The target was an AAA family ATPase from Sphingobacterium.

Target sequence: MATIYIIAGPPNIGKSTFGPDFVPEGIKILDPDLIVQRYRELGIRSGYKRFEKMLQHELSANRDFAIELNLGLRKHFDMLRMVKAFHSDNRIEILFFYTDHIDICLARAQARKDNQAHRSMETIEDLYIRALPLLKRNLDIFDTLKGVDVRENSIEPEIIFHYQQSSATIEVSKELPRWAG

Starting minibinder, 69 residues: GLTEEQIDFIAQDALPDAIDIIQAGGITDFEGFKANYAHQLEGVPEPIDTEAVLRRTWEKYLKWKKENQ

Structure prediction before any mutation:
Amino acid sequence: MATIYIIAGPPNIGKSTFGPDFVPEGIKILDPDLIVQRYRELGIRSGYKRFEKMLQHELSANRDFAIELNLGLRKHFDMLRMVKAFHSDNRIEILFFYTDHIDICLARAQARKDNQAHRSMETIEDLYIRALPLLKRNLDIFDTLKGVDVRENSIEPEIIFHYQQSSATIEVSKELPRWAG
Amino acid sequence: GLTEEQIDFIAQDALPDAIDIIQAGGITDFEGFKANYAHQLEGVPEPIDTEAVLRRTWEKYLKWKKENQ
């Protein structure tokens, strides 16, 4: 049995910075956006294929690992259904970063001058808007879902609720922001 | 073809997975490594570049093995 951790949230929400603190120390974190970016910076177009092979390798090894995804695209959920089905006893735990304040993500995107995986502001907005409805329609994939609220740059993100799929229970730790309601 | 910098980058990126495969399979030579790892390089379009990446990855593995004996 393996647990696959999904570090999730809109682009520039802070999931790369804070997400590793919420998964077991020392596990491998696969980041397809980063892999594709690094390959593209050297003129190499096979970055996504490399990610797929890394994913297949980790699944075949039957080890715990993490995947970083924005979850703003249907293909991300198609991938997670394949991951869930790879071994019948695989568990998926999602750490979902979100915010009522998209301006945080947009301001961070504007400040990142050297980002070769650059997305337009319209694309960032689309991924932000789509992620939550897609997640809600696909809750059956996840064994657990931890909601993490991002409010201000000076405040560390906090887990604010904890959903367990097997019991259909939600444990609320903090007053819920609008997006969580 | 790939440049030397590109070959080295791909090989360095491959090394953790390569170590896993070599150790799990009890692989002892380059031909065994190639037979068990080449499919990981399906995204590399030219056979000559695939061969170059495989040989660079094996070289990096041997160096890693020596440093981690």

All structures and outcomes described here were computed, so they are plausible predictions that no measurement has verified.

## Candidate 1: positions 14, 40 and 42

The first candidate changed the binder's A to K at position 14, Q to L at position 40 and E to Y at position 42. Computed binding went down sharply from the starting design, which remained the running best.

Binder E42, in a loop, had formed a salt bridge with target K53. Binder A14 in helix 1 and Q40 in helix 2 had only grazed the target, both near its R50. The mutant could not be placed reliably. Removing an acid and adding a lysine may have suited this positive patch poorly, but no single mutation could be blamed.

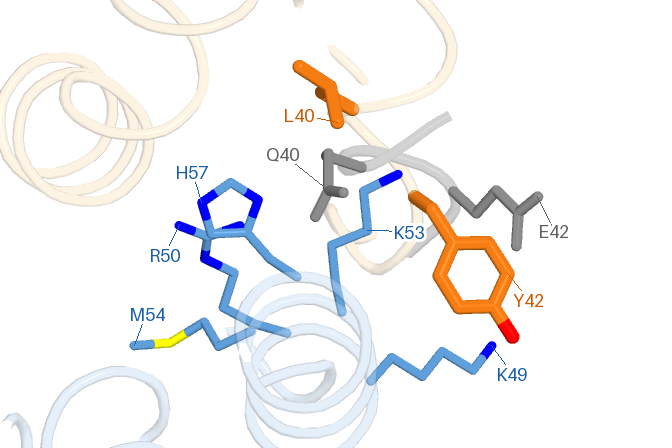
Binder E to Y at position 42 and Q to L at position 40, with old side chains gray, new ones orange and target residues, including K49, R50 and K53, blue. Each close-up shows one of several predicted models, with close polar atoms joined by dashes; a bond that most other predictions lack is treated as absent in the text.

## Candidate 2: positions 5, 9 and 17

Helix 1 received E to N at position 5, F to V at position 9 and D to L at position 17. Together they sent computed binding far down.

Binder E5 had rested against target L42, F9 against target R38, Y39, L42 and I44, and D17 had paired with target K28 and R50. No dependable bound arrangement emerged. Both the lost ring and the lost charge were plausible causes.

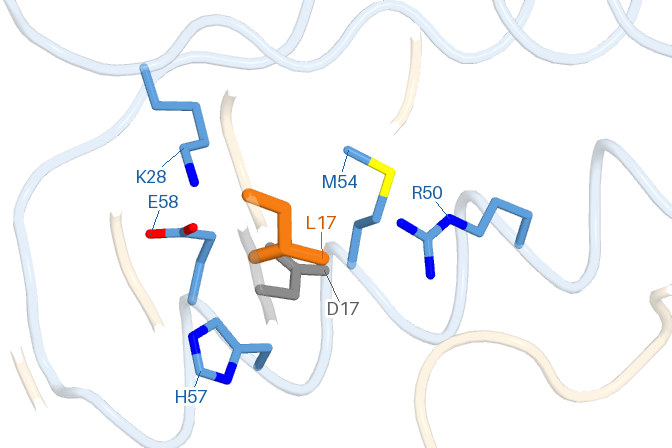
Binder D to L at position 17, with target K28, R50, M54 and H57.

## Candidate 3: positions 20, 40 and 43

With D to E at position 20, Q to L at position 40 and G to D at position 43, computed binding went down steeply.

Binder D20 in helix 1 had made a hydrogen bond to target H57 and a salt bridge to target R63. Binder Q40 and G43 had made only glancing contact, the latter with target S46 and K49. Replacing glycine can restrict a loop, but the mutant's uncertain placement left the cause open.

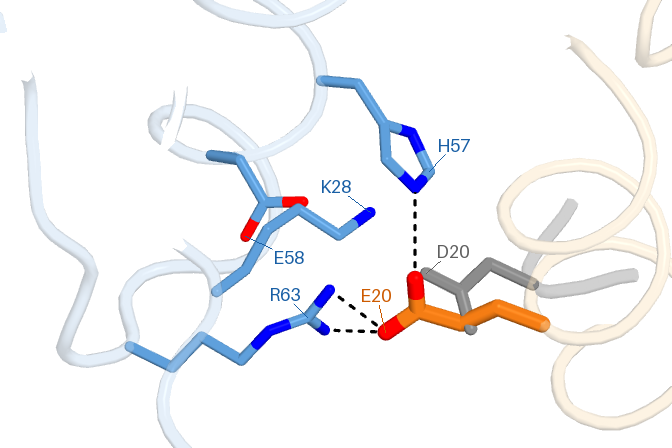
Binder D to E at position 20, with target H57, E58 and R63.

## Candidate 4: position 9

The mutation F to V at position 9 was then tried alone. Computed binding fell a long way.

The binder's phenylalanine had nestled among target R38, Y39, L42 and I44, whereas the valine variant found no convincing fit. Valine is also hydrophobic, but it is shorter and less comfortable in a helix, so it probably could not cover the same patch.

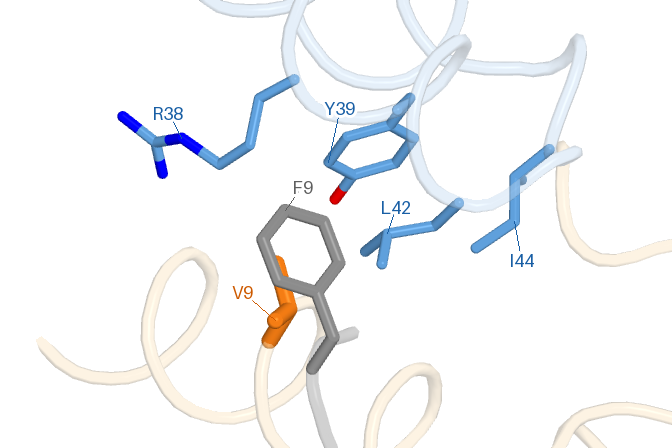
Binder F to V at position 9, with target R38, Y39, L42 and I44.

## Candidate 5: positions 5, 9 and 17

This candidate combined E to F at position 5, F to I at position 9 and D to Y at position 17. The result was a large drop in computed binding.

The complex was too uncertain to show new contacts. The binder had given up its F9 ring and the acid that paired with target K28 and R50, and the added aromatic side chains apparently did not compensate.

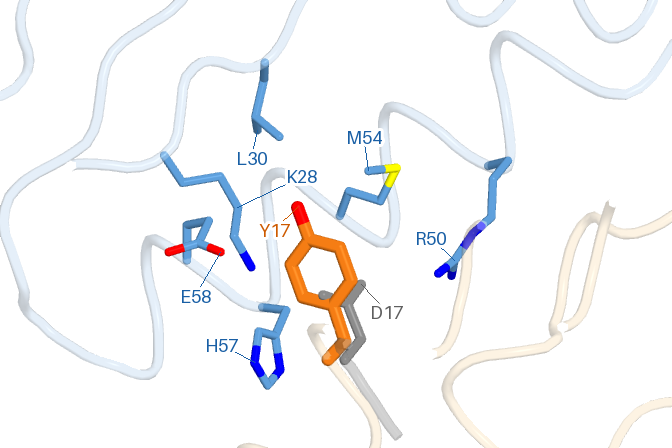
Binder D to Y at position 17, with target K28, R50, M54 and H57.

## Candidate 6: position 21

Changing I to A at position 21 took computed binding down sharply.

Binder I21, in helix 1, had leaned against target H57. With alanine, the binder had no well-defined position on the target. A lone methyl group probably offered the histidine ring too little surface, suggesting that even a small contact can matter.

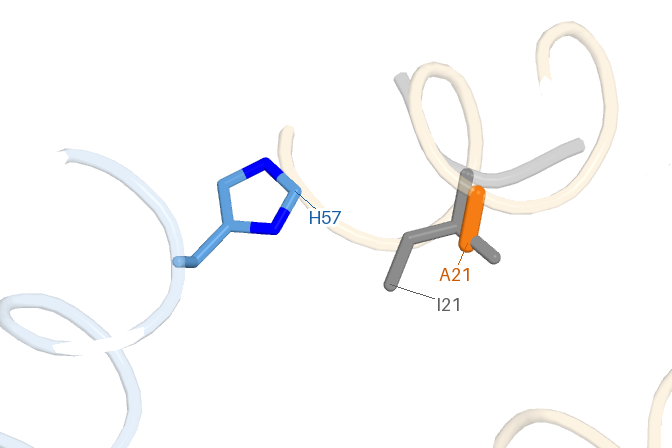
Binder I to A at position 21, with target H57.

## Candidate 7: position 40

Next came Q to Y at position 40, and computed binding went far down.

Binder Q40 had just brushed target R50, K53 and H57, yet the tyrosine variant could not be positioned with confidence. Light contact need not mean spare room: this site may have suited a flexible polar amide better than a bulky ring.

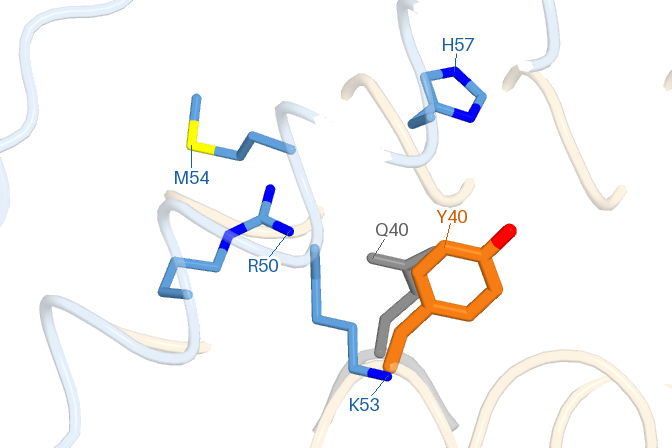
Binder Q to Y at position 40, with target R50, K53, M54 and H57.

## Candidate 8: position 37

After Y to K at position 37, in helix 2, computed binding dropped heavily.

Binder Y37 had made marginal contact with target R50, and the lysine made no lasting contact with the target. That small difference did not explain the result. The tyrosine may have supported the binder's own fold, or a positive charge may have been unwelcome near the arginine.

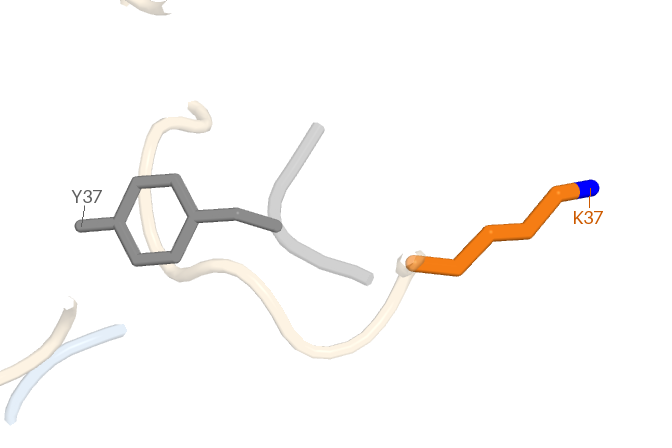
Binder Y to K at position 37, with the old binder overlaid on the new pose.

## Candidate 9: position 17

The starting design next received D to E at position 17. Computed binding went up, and this candidate became the running best.

Binder D17 had formed salt bridges with target K28 and R50 and touched H57, but it also lay near the target's negative E58. Glutamate, longer by a methylene group, kept the target R50 and H57 contacts, gave up K28, reached M54 and no longer sat close to E58.

Elsewhere, binder Q40 gained a hydrogen bond to the backbone of target K53. Binder V44 gained a backbone hydrogen bond to target S46 and contact with target K49, while binder E42 stopped resting against K53. Reduced repulsion and this resettling may both have helped.

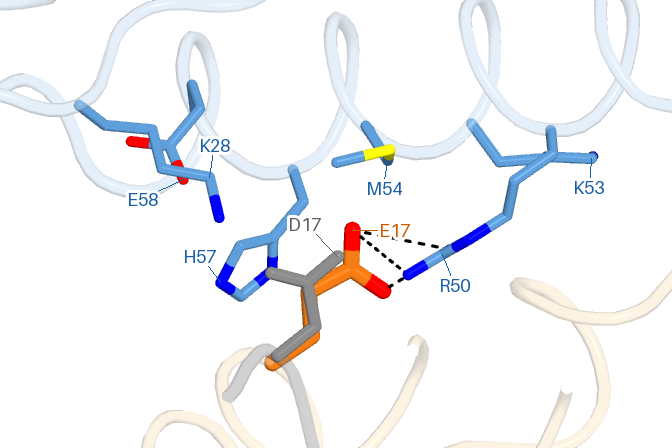
Binder D to E at position 17, with target K28, R50, M54, H57 and E58.

## Candidate 10: position 39

With E17 carried forward, H to F at position 39 was introduced in helix 2. Computed binding sank far below that of the running best.

Both the old and new residues made a backbone hydrogen bond to target K53. Binder D20 also ceased to lie near target E58, which would ordinarily ease repulsion. The contacts therefore did not account for the loss.

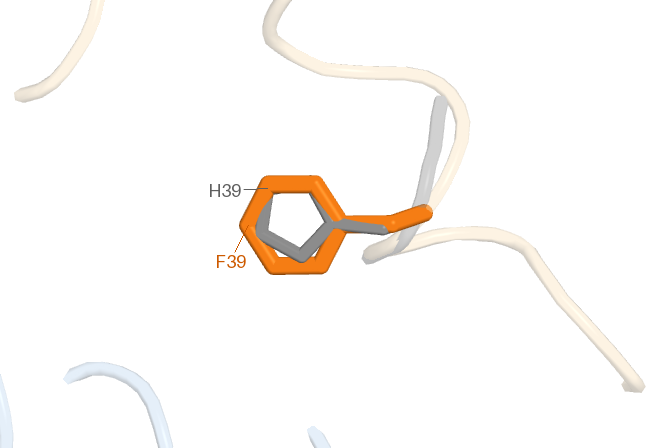
Binder H to F at position 39, with no target residue near enough to be drawn.

## Candidate 11: position 40

On mutating Q to M at position 40, computed binding went down.

In the running best, binder Q40 had hydrogen-bonded to the backbone of target K53. Methionine instead lay against target K53 and H57, and binder E17 gained a salt bridge to target K28. These gains apparently did not repay the lost bond. A preference for the amide also fitted the earlier leucine and tyrosine candidates.

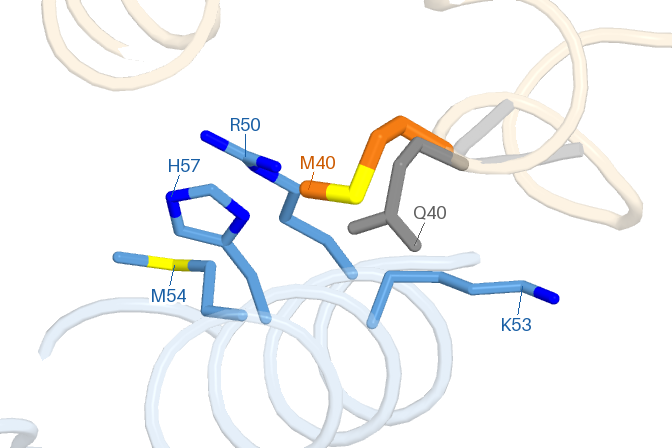
Binder Q to M at position 40, with target R50, K53, M54 and H57.

## Candidate 12: positions 9, 13 and 44

The mutations were F to Y at position 9, D to N at position 13 and V to I at position 44. Computed binding went down by a wide margin.

Binder F9 had contacted target R38, Y39 and L42, and binder V44 had lain against target K49 and R50. Binder D13 had hydrogen-bonded to target Y39 and held target R50 through a salt bridge and a backbone hydrogen bond. No trustworthy complex was predicted for the mutant. Each swap looked conservative, but an added hydroxyl, a lost charge or extra bulk could each have disturbed the fit.

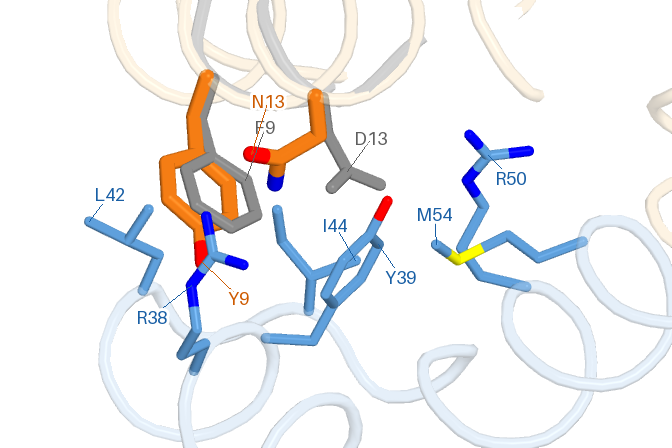
Binder F to Y at position 9 and D to N at position 13, overlaid on the earlier pose, with target R38, Y39, L42 and R50.

## Candidate 13: positions 9, 17 and 42

Combining F to N at position 9, E to T at position 17 and E to D at position 42 drove computed binding steeply down.

The binder lost the ring beside target Y39 and the acid paired with target R50, while the acid paired with target K53 became shorter. Where the mutant would sit was unclear. Candidate 4 made position 9 a suspect, without clearing the others.

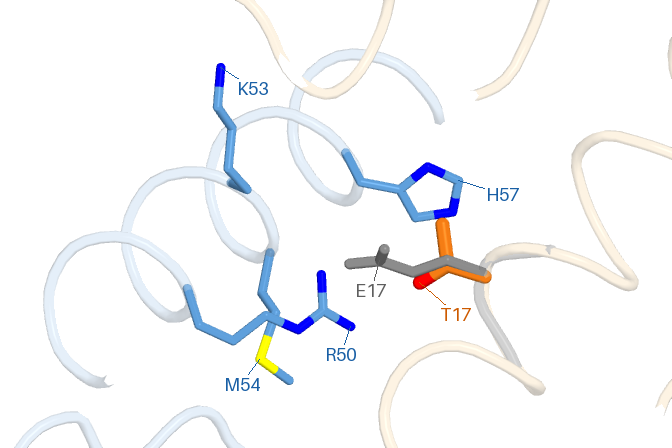
Binder E to T at position 17, overlaid on the earlier pose, with target R50, M54 and H57.

## Candidate 14: position 51

In helix 3, E to D at position 51 left computed binding about level, and the mutation was not kept.

Neither acid made persistent contact with the target. Shortening a side chain outside the interface while preserving its charge presumably changed little that the target encountered.

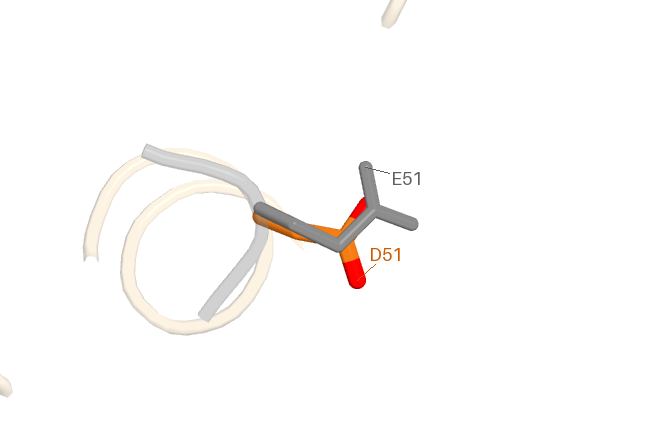
Binder E to D at position 51, with no target residue close enough to be shown.

## Candidate 15: positions 10, 17 and 21

Helix 1 took I to K at position 10, E to S at position 17 and I to L at position 21. A large fall in computed binding followed.

Binder I10 had touched target I44, binder I21 had touched target H57, and binder E17 had engaged target R50, M54 and H57. The mutant's contacts could not be read reliably. A charge at a hydrophobic contact, a missing salt bridge and a reshaped side chain were all possible contributors.

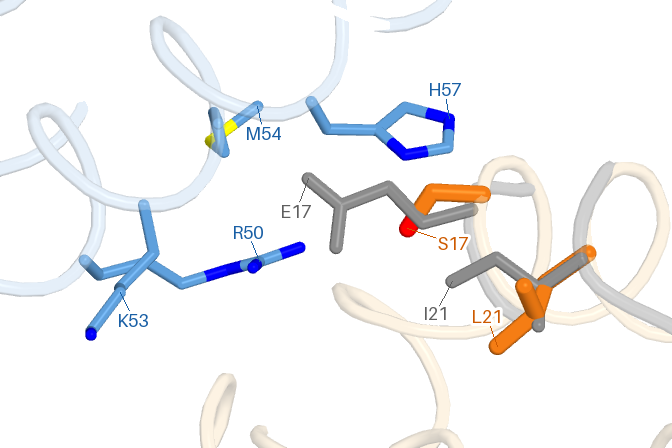
Binder E to S at position 17 and I to L at position 21, overlaid on the earlier pose, with target R50, M54 and H57.

## Candidate 16: positions 5, 39 and 45

This candidate combined E to R at position 5, H to F at position 39 and P to V at position 45. Computed binding went up, and all three mutations joined E17 in the running best.

Binder R5 rested against target L42, as the glutamate had. Binder F39 kept the backbone hydrogen bond to target K53 and added contact with target Q56. Neither proline nor valine at loop position 45 engaged the target steadily. Meanwhile, binder E17 lost contact with target M54, and binder E42 lost its salt bridge to target K53.

The same mutation at position 39 had been very costly alone in candidate 10, so its effect appeared to depend on its companions. Removing proline may have let the loop settle differently, but no mutation could be credited individually.

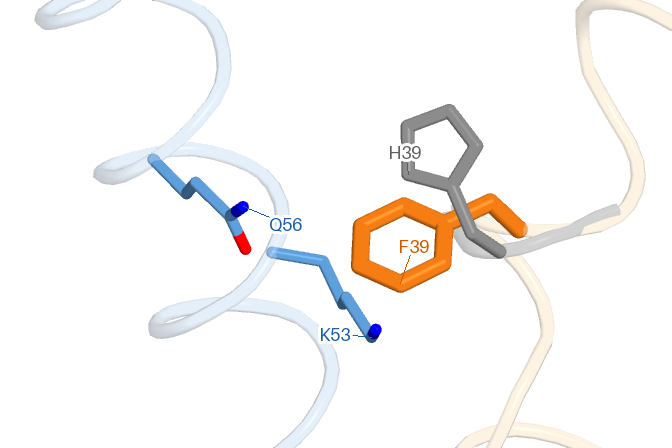
Binder H to F at position 39, with target K53 and Q56.

## Candidate 17: position 17

When E to H at position 17 was made in the new running best, computed binding went down sharply.

The binder's histidine stayed against target H57 and hydrogen-bonded to both it and target R50, but the salt bridge to R50 was gone. Binder Q40 also lost its bond to the backbone of target K53. Hydrogen bonds seemed a poor substitute for negative charge, consistent with every candidate that had removed the acid here.

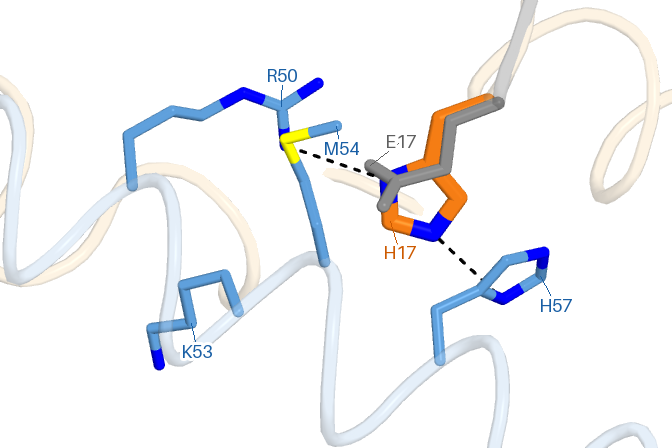
Binder E to H at position 17, with target R50, K53, M54 and H57.

## Candidate 18: position 20

With D to E at position 20, computed binding was essentially unchanged, and the running best kept its aspartate.

Either acid hydrogen-bonded to target H57, formed a salt bridge with target R63 and lay near target E58. This tolerance hinted that the loss in candidate 3 had come from its other mutations, although the parent design differed.

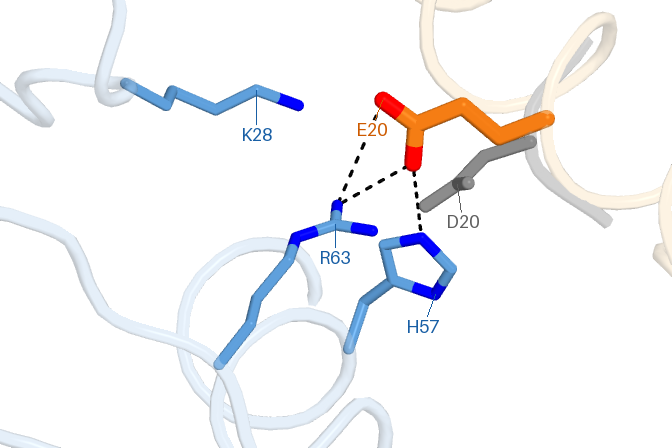
Binder D to E at position 20, with target K28, H57 and R63.

## The overall best design

Candidate 16 was the best overall, with computed binding far above the start and a confidently predicted interface. It carried E to R at position 5, D to E at position 17, H to F at position 39 and P to V at position 45.

Final sequence: GLTERQIDFIAQDALPEAIDIIQAGGITDFEGFKANYAFQLEGVVEPIDTEAVLRRTWEKYLKWKKENQ

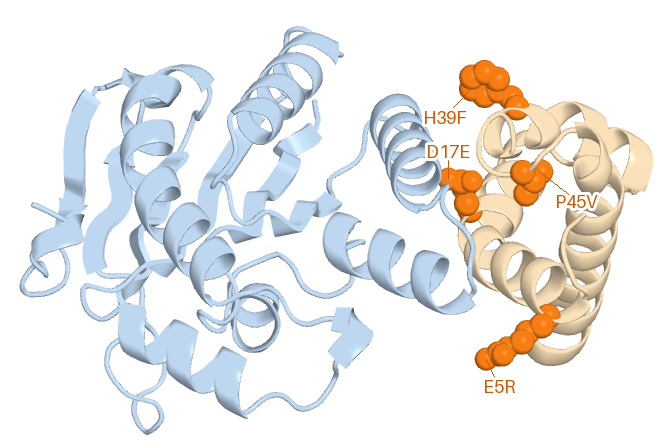
The whole final complex, with the target pale blue, the binder pale orange and side chains that differ from the start as orange spheres.

## What the predictions favored

The predictions favored a binder whose first helix combined hydrophobic contacts with a row of acids. Binder F9 covered the target patch around Y39, L42 and I44, supported by binder R5, Q6 and I10. Binder D13 and E17 paired with target R50, with glutamate preferred at position 17. Either acid served at position 20, facing target H57 and R63, and position 21 favored isoleucine's bulk over alanine.

Beyond that helix, the preferred design used the amide of Q40 to reach the backbone of target K53, and V44 to meet target S46, K49 and R50. Binder F39 was favored only in the company of R5 and V45.

The predictions argued against shrinking binder F9 or I21, removing the acid at position 17, replacing Q40 with a hydrophobic or aromatic residue, or putting lysine at position 37. They favored keeping the hydrophobic anchors intact while adjusting the reach of an acid toward the target's positive surface.